# A nanobody on the strand face of ApaG

The target is ApaG, a protein from Pseudomonadota, and the binder is a nanobody. The site poses a mixed chemical problem. Its floor is a β-strand surface where greasy and aromatic side chains sit between charged ones, and its rim is a loop with a small hydrophobic knob and an exposed glycine. A binder has to cover the grease without stranding the charges. Every structure and every binding effect described here is a computed prediction, and nothing was measured.

Target sequence, ApaG: MSAGVRVEVHVKPEYAEVHSDPGNRRYLFIYHVSIYNAGTVSVQLLSRYWQISDADGRVEEVQGDGVVGQQPVIAAGQAFYYHSFCVLETPVGCMQGSYRMSRPDDGEVFDVPIAAFTLAVPGSLN

Starting nanobody sequence: DVQLQESGGGLVQAGGSLRLSCAASGSIEDIFVMGWWRQAPGKEREFVARIDIFGRIELADSVKGRFTISIDSAENTLALQMNRLKPEDTAVYYCFAHSRDDYWGQGTQVTVSS

Modelled complex:
């Protein structure tokens, strides 16, 4: 754990029925992310990694700079909020991953895990 | 994959206008956000404007009231109308598309002379 660093990541998914098309196996989810800097130093988000799995056992990985084109610097005691999208071919799936971050003051790099969460069309887990 | 092609950059006098365009091709059904970023010499790339699949528009404070972002879904073309240009708007402007992956155009130079 890097000195003075404590980052809490919370994700809230929701199903976007209006932009989904189940008849063509297209299930669109929005995931809302809160990244809270509970530490004592600023942190900067550099890149994201996602592992996305569906109910058919398909697994895809995403690696890329920033989040929706941004590499925010998050001051101690502040949060950064964003949302993004995930399309599944099944009504249930799972996402997990990590953010690569740095301390801007000295450039030290570290990873922050994102705990697995379920993407589900309401009622599909029965 | 998504391919992005910018056009419309150039040299303009302060107070003038330019319209940038970005044509998207390839796997465009999965694009959730499109937008514009810019990078001035010696500075980090900064956000200018974006629009998502719900039609929600965000503009950087420095360009509000001067720039307008729009999308032509029939031509899969993103546009940035830039009015009342200032020398500090001088930069390379990049088209951006957010899908599962992120895609960037090659950039188009905008130069605003005083």
């Amino acid at each position: 754990m890097s000195a003075g660093v404590r980052v809490e990541v919370h994700v809230k998914p929701e199903y976007a029925e209006v932009h989904s098309d189940p008849g063509n196996r297209r299930y669109l989810f929005i995931y809302h992310v809160s990244i809270y800097n509970a530490g004592t130093v600023s942190v900067q988000l550099l890149s994201r990694y996602w592992q996305i799995s569906d109910a058919d056992g398909r697994v895809e990985e995403v690696q890329g700079d920033g989040v929706v084109g941004q590499q925010p610097v998050i001051a101690a005691g502040q949060a950064f909020y964003y949302h993004s999208f995930c399309v599944l071919e099944t009504p249930v799936g799972c996402m997990q991953g990590s953010y690569r971050m740095s301390r801007p003051d000295d450039g030290e790099v570290f990873d922050v895990p994102i705990a697995a969460f379920t993407l589900a069309v309401p009622g599909s887990l029965n | 994959d998504v391919q992005l092609q910018e056009s419309g950059g150039g040299l303009v006098q302060a107070g003038g206008s330019l319209r940038l365009s970005c044509a998207a091709s390839g796997s465009i059904e999965d694009i959730f956000v499109m937008g514009w970023w810019r990078q001035a010499p010696g500075k980090e790339r900064e956000f200018v404007a974006r629009i998502d699949i719900f039609g929600r528009i965000e503009l950087a404070d420095s360009v509000k009231g001067r720039f307008t972002i729009s999308i032509d879904s029939a031509e899969n073309t993103l546009a940035l109308q830039m009015n009342r240009l200032k020398p500090e708007d001088t930069a390379v402007y990049y088209c951006f598309a957010h899908s599962r992956d992120d895609y960037w155009g090659q950039g188009t130079q905008v130069t605003v002379s005083s």

Residue numbers count along each chain and do not follow an antibody numbering scheme. In the starting model, the binder's F32 (CDR1) lay against target L28, F85 and V87, while I53 and F54 (CDR2) covered H19 and F85. F96 (CDR3) sat on V68 and G69 of the target loop. Charge pairs ringed this core: binder D30 with target R26, R100 with E60, and D102 with R48. Each mutant below was built on the incumbent, the best design so far.

## I53->W + F54->S + H98->V

The mutant carrying I53->W, F54->S and H98->V was expected to reduce affinity by a large margin, so the incumbent stood. I53 and F54 had rested against H19 and F85 of the target, with F54 also reaching I30. H98, in CDR3, had touched V68 and hydrogen-bonded to S84. The model could not settle a pose for the mutant, so its new contacts are unknown. One plausible factor is polarity: serine offers little to a greasy patch, and valine cannot replace the hydrogen bond to S84.

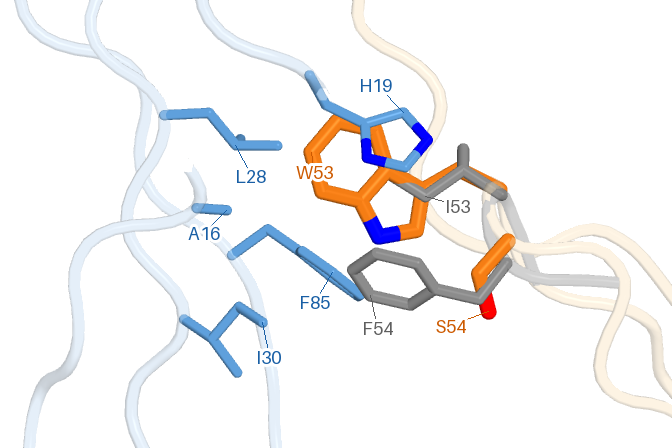
I53->W and F54->S laid onto the earlier design's pose, near target A16, H19, L28, I30 and F85, with old side chains gray, new ones orange and target residues blue. Dashes in these pictures mark polar contacts in a single prediction; the discussion ignores those that don't recur across predictions.

## R50->Y + F96->W

With R50->Y and F96->W together, affinity was again expected to fall greatly, and neither edit was kept. R50 (CDR2) had only grazed target V68 and Q70; Y50 instead brushed H83. W96 still covered V68 and G69, as F96 had, but the neighboring V33 lost its contact with V68. The added bulk may have disturbed the fit around the loop, though the pair cannot be separated here.

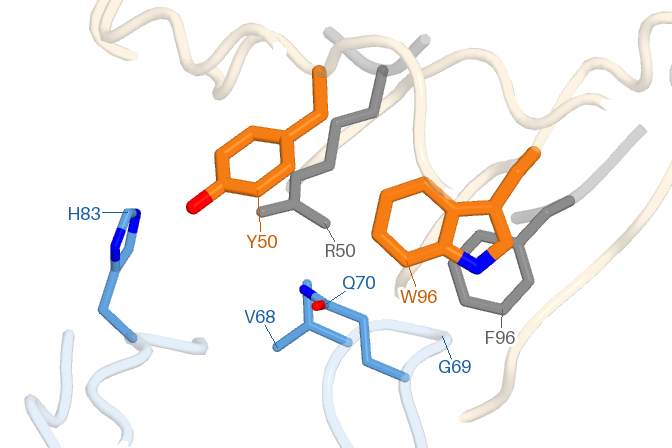
R50->Y and F96->W beside target V68, G69, Q70 and H83.

## F32->S + D102->S

F32->S plus D102->S was expected to reduce affinity severely, and the incumbent was unchanged. F32 had been the CDR1 ring over target L28, F85 and V87, and D102 (CDR3) had paired with R48. No reliable pose emerged for the mutant. Serine is small and uncharged, so it could neither fill the ring's place nor form the salt bridge, which probably explains at least part of the loss.

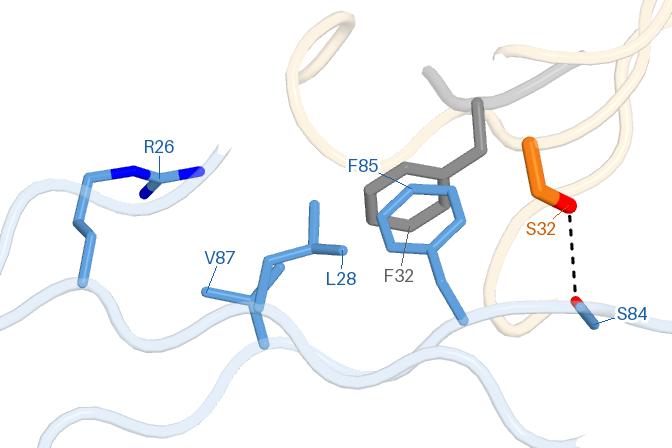
F32->S near target R26, L28, S84, F85 and V87.

## R50->T

R50->T, made alone, was expected to enhance affinity, and it was carried forward. The arginine had made only glancing contact with target V68 and Q70, and T50 made no steady contact at all. Meanwhile the binder's D52, also in CDR2, came to rest against F85. A likely reading is that a long charged side chain was earning little here, so a small one cost nothing.

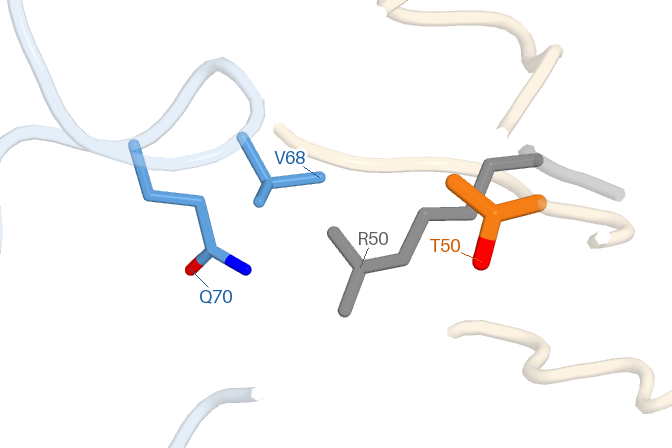
R50->T near target V68 and Q70.

## D52->W + F96->Y

Combining D52->W with F96->Y was expected to cut affinity heavily, so the incumbent kept D52 and F96. D52 had just gained its contact with target F85, and F96 still covered V68 and G69. The mutant's pose was too uncertain to read. Tryptophan replaces a small acid with a large neutral ring, which may not fit beside F85; how much the added hydroxyl of Y96 mattered cannot be told.

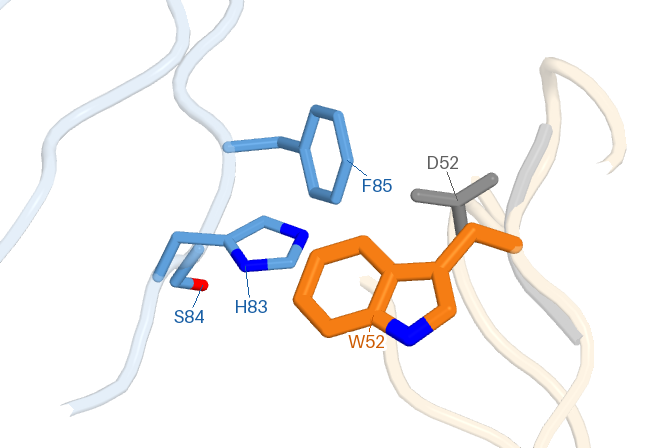
D52->W laid onto the earlier design's pose, near target H83, S84 and F85.

## F32->I + I53->L + R56->K

The F32->I, I53->L and R56->K mutant was expected to bind far more weakly, and all three edits were dropped. F32 had covered target L28, F85 and V87. I53 had rested on H19 and F85 while its backbone hydrogen-bonded to H19, and R56 (CDR2) had merely skimmed I30 and H83. Without a dependable pose, the cause stays open, but F32->I did remove an aromatic ring from a patch centered on F85.

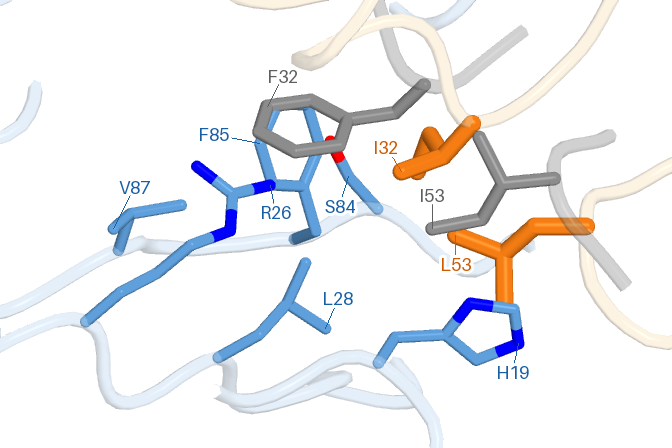
F32->I and I53->L near target H19, R26, L28, S84, F85 and V87.

## F96->D

For F96->D, a single edit, the expected effect was a large reduction in affinity, and F96 stayed. This CDR3 ring had sat on V68 and G69 of the target loop. The mutant gave no trustworthy pose, but the edit stands alone, so the loss belongs to it. Most likely, a charged carboxylate was a poor partner for a valine and a glycine.

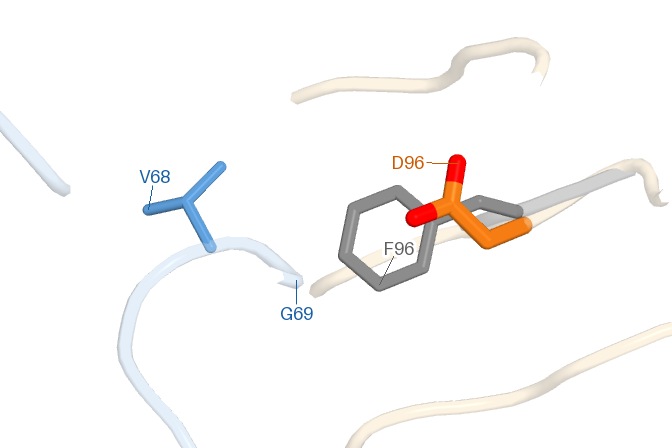
F96->D laid onto the earlier design's pose, near target V68 and G69.

## F32->G

F32->G was also tried alone, and it was expected to reduce affinity greatly; the incumbent held. The contacts with target L28 and V87 vanished, leaving G32 with a faint touch on F85. D52 lost its own contact with F85 as well. Glycine has no side chain to fill the space, which fits the size of the predicted loss.

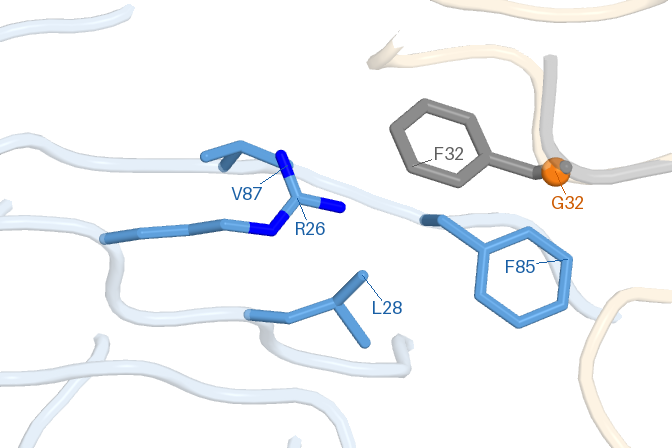
F32->G near target R26, L28, F85 and V87.

## F96->S

F96->S was expected to lower affinity by a wide margin, and it was not retained. As before, the residue at stake was the CDR3 ring over target V68 and G69, and the mutant's pose could not be resolved. Serine carries no charge, so charge alone is unlikely to explain the losses at this position; missing hydrophobic bulk is the simpler inference.

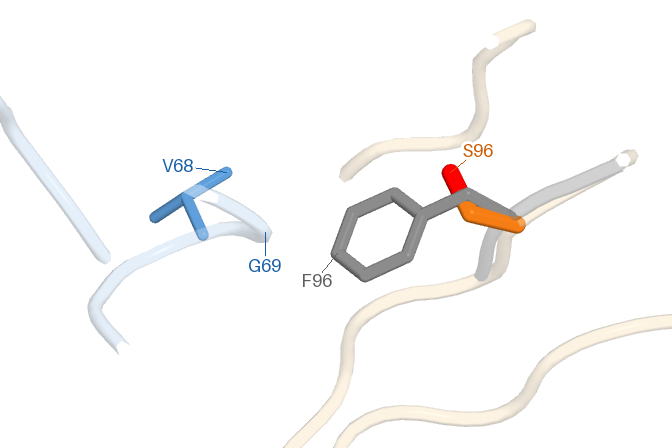
F96->S laid onto the earlier design's pose, near target V68 and G69.

## F54->V + R56->V

The mutant with F54->V and R56->V was expected to enhance affinity, and both edits joined the incumbent. V54 kept the contacts F54 had made with target H19, I30 and F85. R56 had only skimmed I30 and H83, and V56 made no steady contact. I53 gave up its touch on H19. Perhaps a smaller greasy side chain was enough at 54, but the two edits were never tested apart.

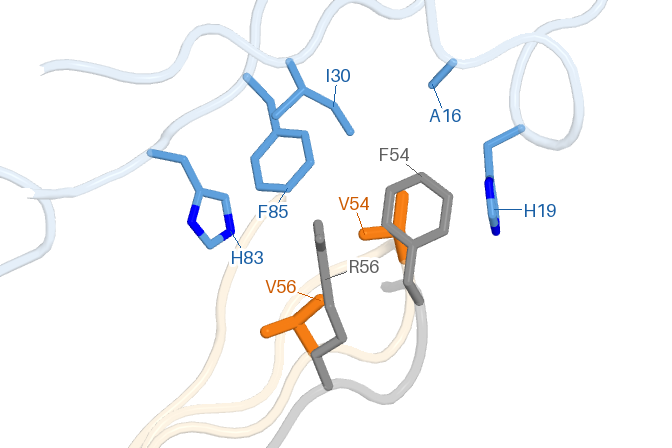
F54->V and R56->V near target A16, H19, I30, H83 and F85.

## F96->L + D102->N

F96->L together with D102->N was expected to reduce affinity strongly, and the incumbent remained. L96 made no steady contact with the target, where F96 had covered V68 and G69. N102 only grazed R48, D65 and G69, in place of the salt bridge to R48. The backbone of binder E29 gained a hydrogen bond to R26, evidently too little to compensate. Asparagine is neutral, so the lost charge pair probably contributed.

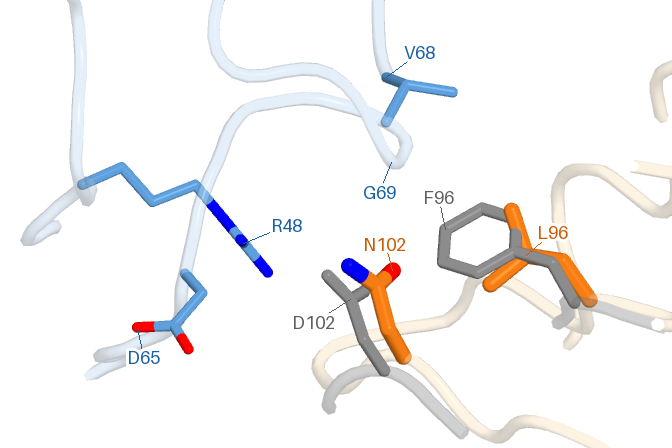
F96->L and D102->N near target R48, D65, V68 and G69.

## F32->Y + I53->V + D101->N

Together, F32->Y, I53->V and D101->N were expected to enhance affinity, and all three were carried forward. Y32 lay against target F85, C86 and V87 and hydrogen-bonded to the backbone of V87. V53 kept the contact with F85, and N101 (CDR3) lightly touched R48. R100 also gained contact with I52 and a hydrogen bond to the backbone of V87. Tyrosine keeps the ring and adds a polar group, a plausible source of benefit, though no single edit can claim the gain.

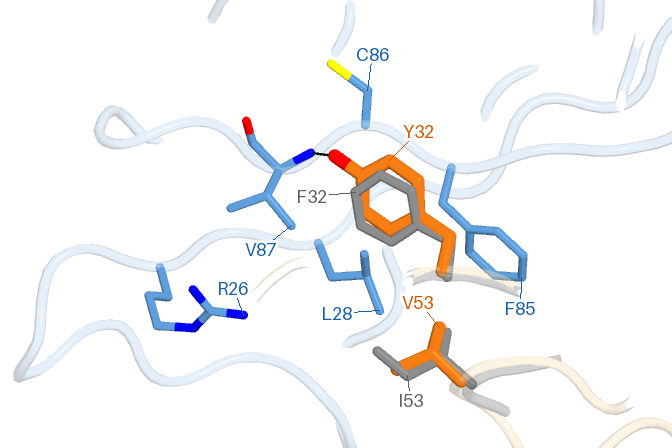
F32->Y and I53->V near target R26, L28, F85, C86 and V87.

## D52->H

D52->H, on its own, was expected to reduce affinity by a large amount, so D52 was kept. The contacts do not explain this. H52 retained the hydrogen bond to target H83 and the contact with F85, and even added contact with the H83 side chain. The edit did remove a negative charge, which may matter, but that is only a guess.

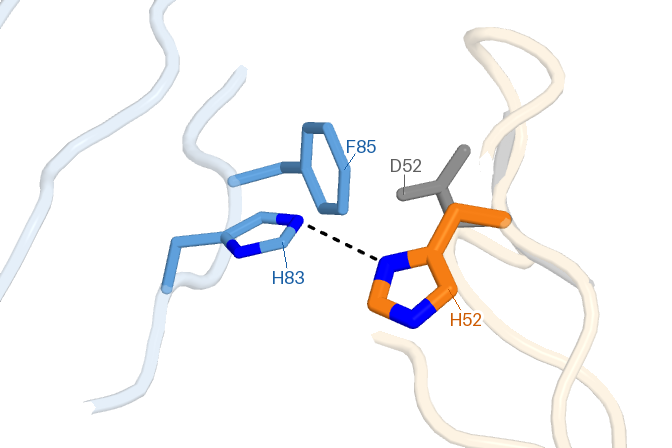
D52->H near target H83 and F85.

## Y32->I + H98->L

Y32->I with H98->L was expected to weaken binding severely, and the incumbent stood. I32 still touched target F85 but lost C86, V87 and the hydrogen bond to the V87 backbone. L98 stayed against V68 without the hydrogen bond to S84. The salt bridge between binder D30 and target R26 disappeared too. Both new side chains are purely aliphatic, so the lost polar contacts are a reasonable suspect.

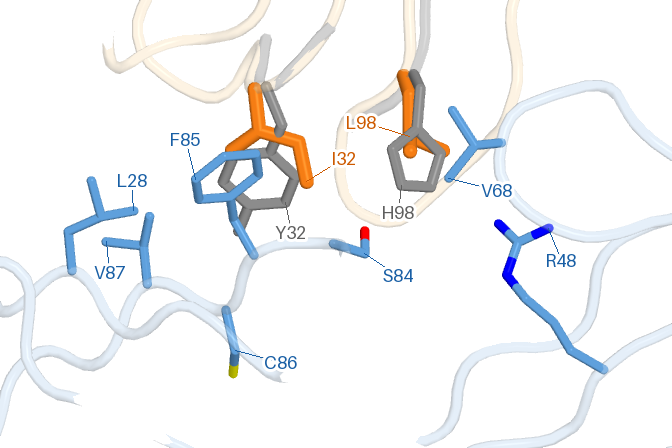
Y32->I and H98->L near target L28, R48, V68, S84, F85, C86 and V87.

## F96->E + R100->M

F96->E plus R100->M was expected to reduce affinity drastically, and neither edit survived. F96 had covered target V68 and G69. R100 had paired with E60, rested on I52, E60 and V62, and hydrogen-bonded to the backbone of V87, while its own backbone bonded to R48. The mutant had no settled pose. Methionine has no charge to offer E60, a likely part of the cost.

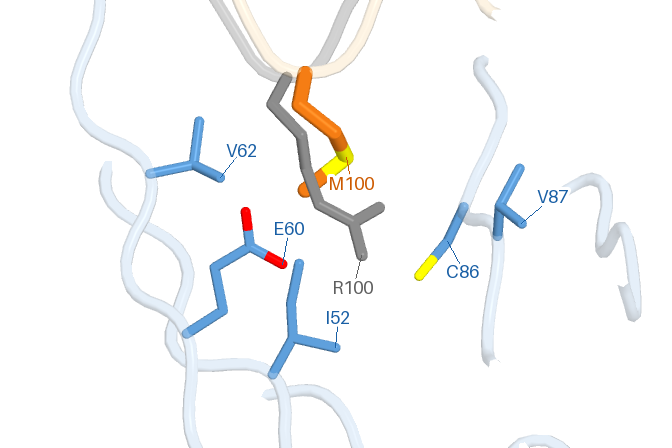
R100->M near target I52, E60, V62, C86 and V87.

## D30->A + Y32->L + R100->N

The D30->A, Y32->L and R100->N mutant was expected to bind much less tightly, and it was set aside. A30 lost the salt bridge to target R26. L32 kept F85 but not C86 or V87. N100 held its backbone bond to R48, a hydrogen bond to E60 and contact with V62, but lost the salt bridge, I52 and the V87 backbone. Two charge pairs went at once, which probably hurt, though the shares cannot be divided.

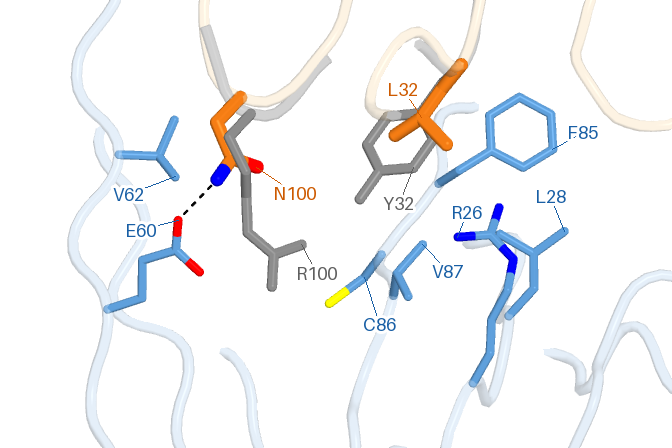
Y32->L and R100->N near target R26, L28, E60, V62, F85, C86 and V87.

## The final design

The best design overall was therefore the incumbent carrying F32->Y, R50->T, I53->V, F54->V, R56->V and D101->N. It was expected to enhance affinity greatly relative to the start, with a confidently modeled interface.

Final nanobody sequence: DVQLQESGGGLVQAGGSLRLSCAASGSIEDIYVMGWWRQAPGKEREFVATIDVVGVIELADSVKGRFTISIDSAENTLALQMNRLKPEDTAVYYCFAHSRNDYWGQGTQVTVSS

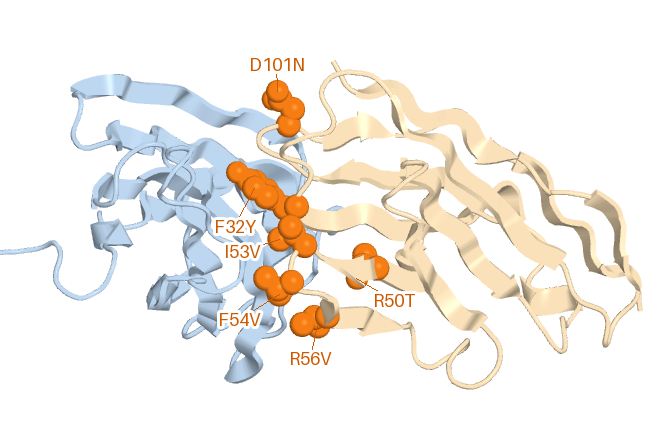
The whole final complex, with the target pale blue, the binder pale orange, and the side chains that differ from the start as orange spheres.

## What this target wants from a binder

The predictions favor an aromatic side chain at binder position 32, over target F85 and V87. Glycine alone was costly there, and serine, isoleucine and leucine appeared only in mutants that fared badly. Tyrosine is the preferred choice, although its gain came with two other edits.

They also favor phenylalanine at 96, against V68 and G69. Aspartate and serine each failed alone; tryptophan, tyrosine, leucine and glutamate failed only in company, so their own effects are less certain.

Around this core, the predictions favor keeping D30, R100 and D102 opposite target R26, E60 and R48, and H98 beside S84. Every mutant that changed one of these fared badly, but always with other edits present. D52 is also best kept, since histidine alone was costly for reasons the contacts leave unclear.

CDR2 calls for restraint. A small threonine at 50 was favorable by itself, and valines at 53, 54 and 56 were accepted within favorable combinations. What the predictions advise against is polar or charged replacement of the ring at 96, loss of the ring at 32, and, more tentatively, extra bulk at 50, 52 or 53.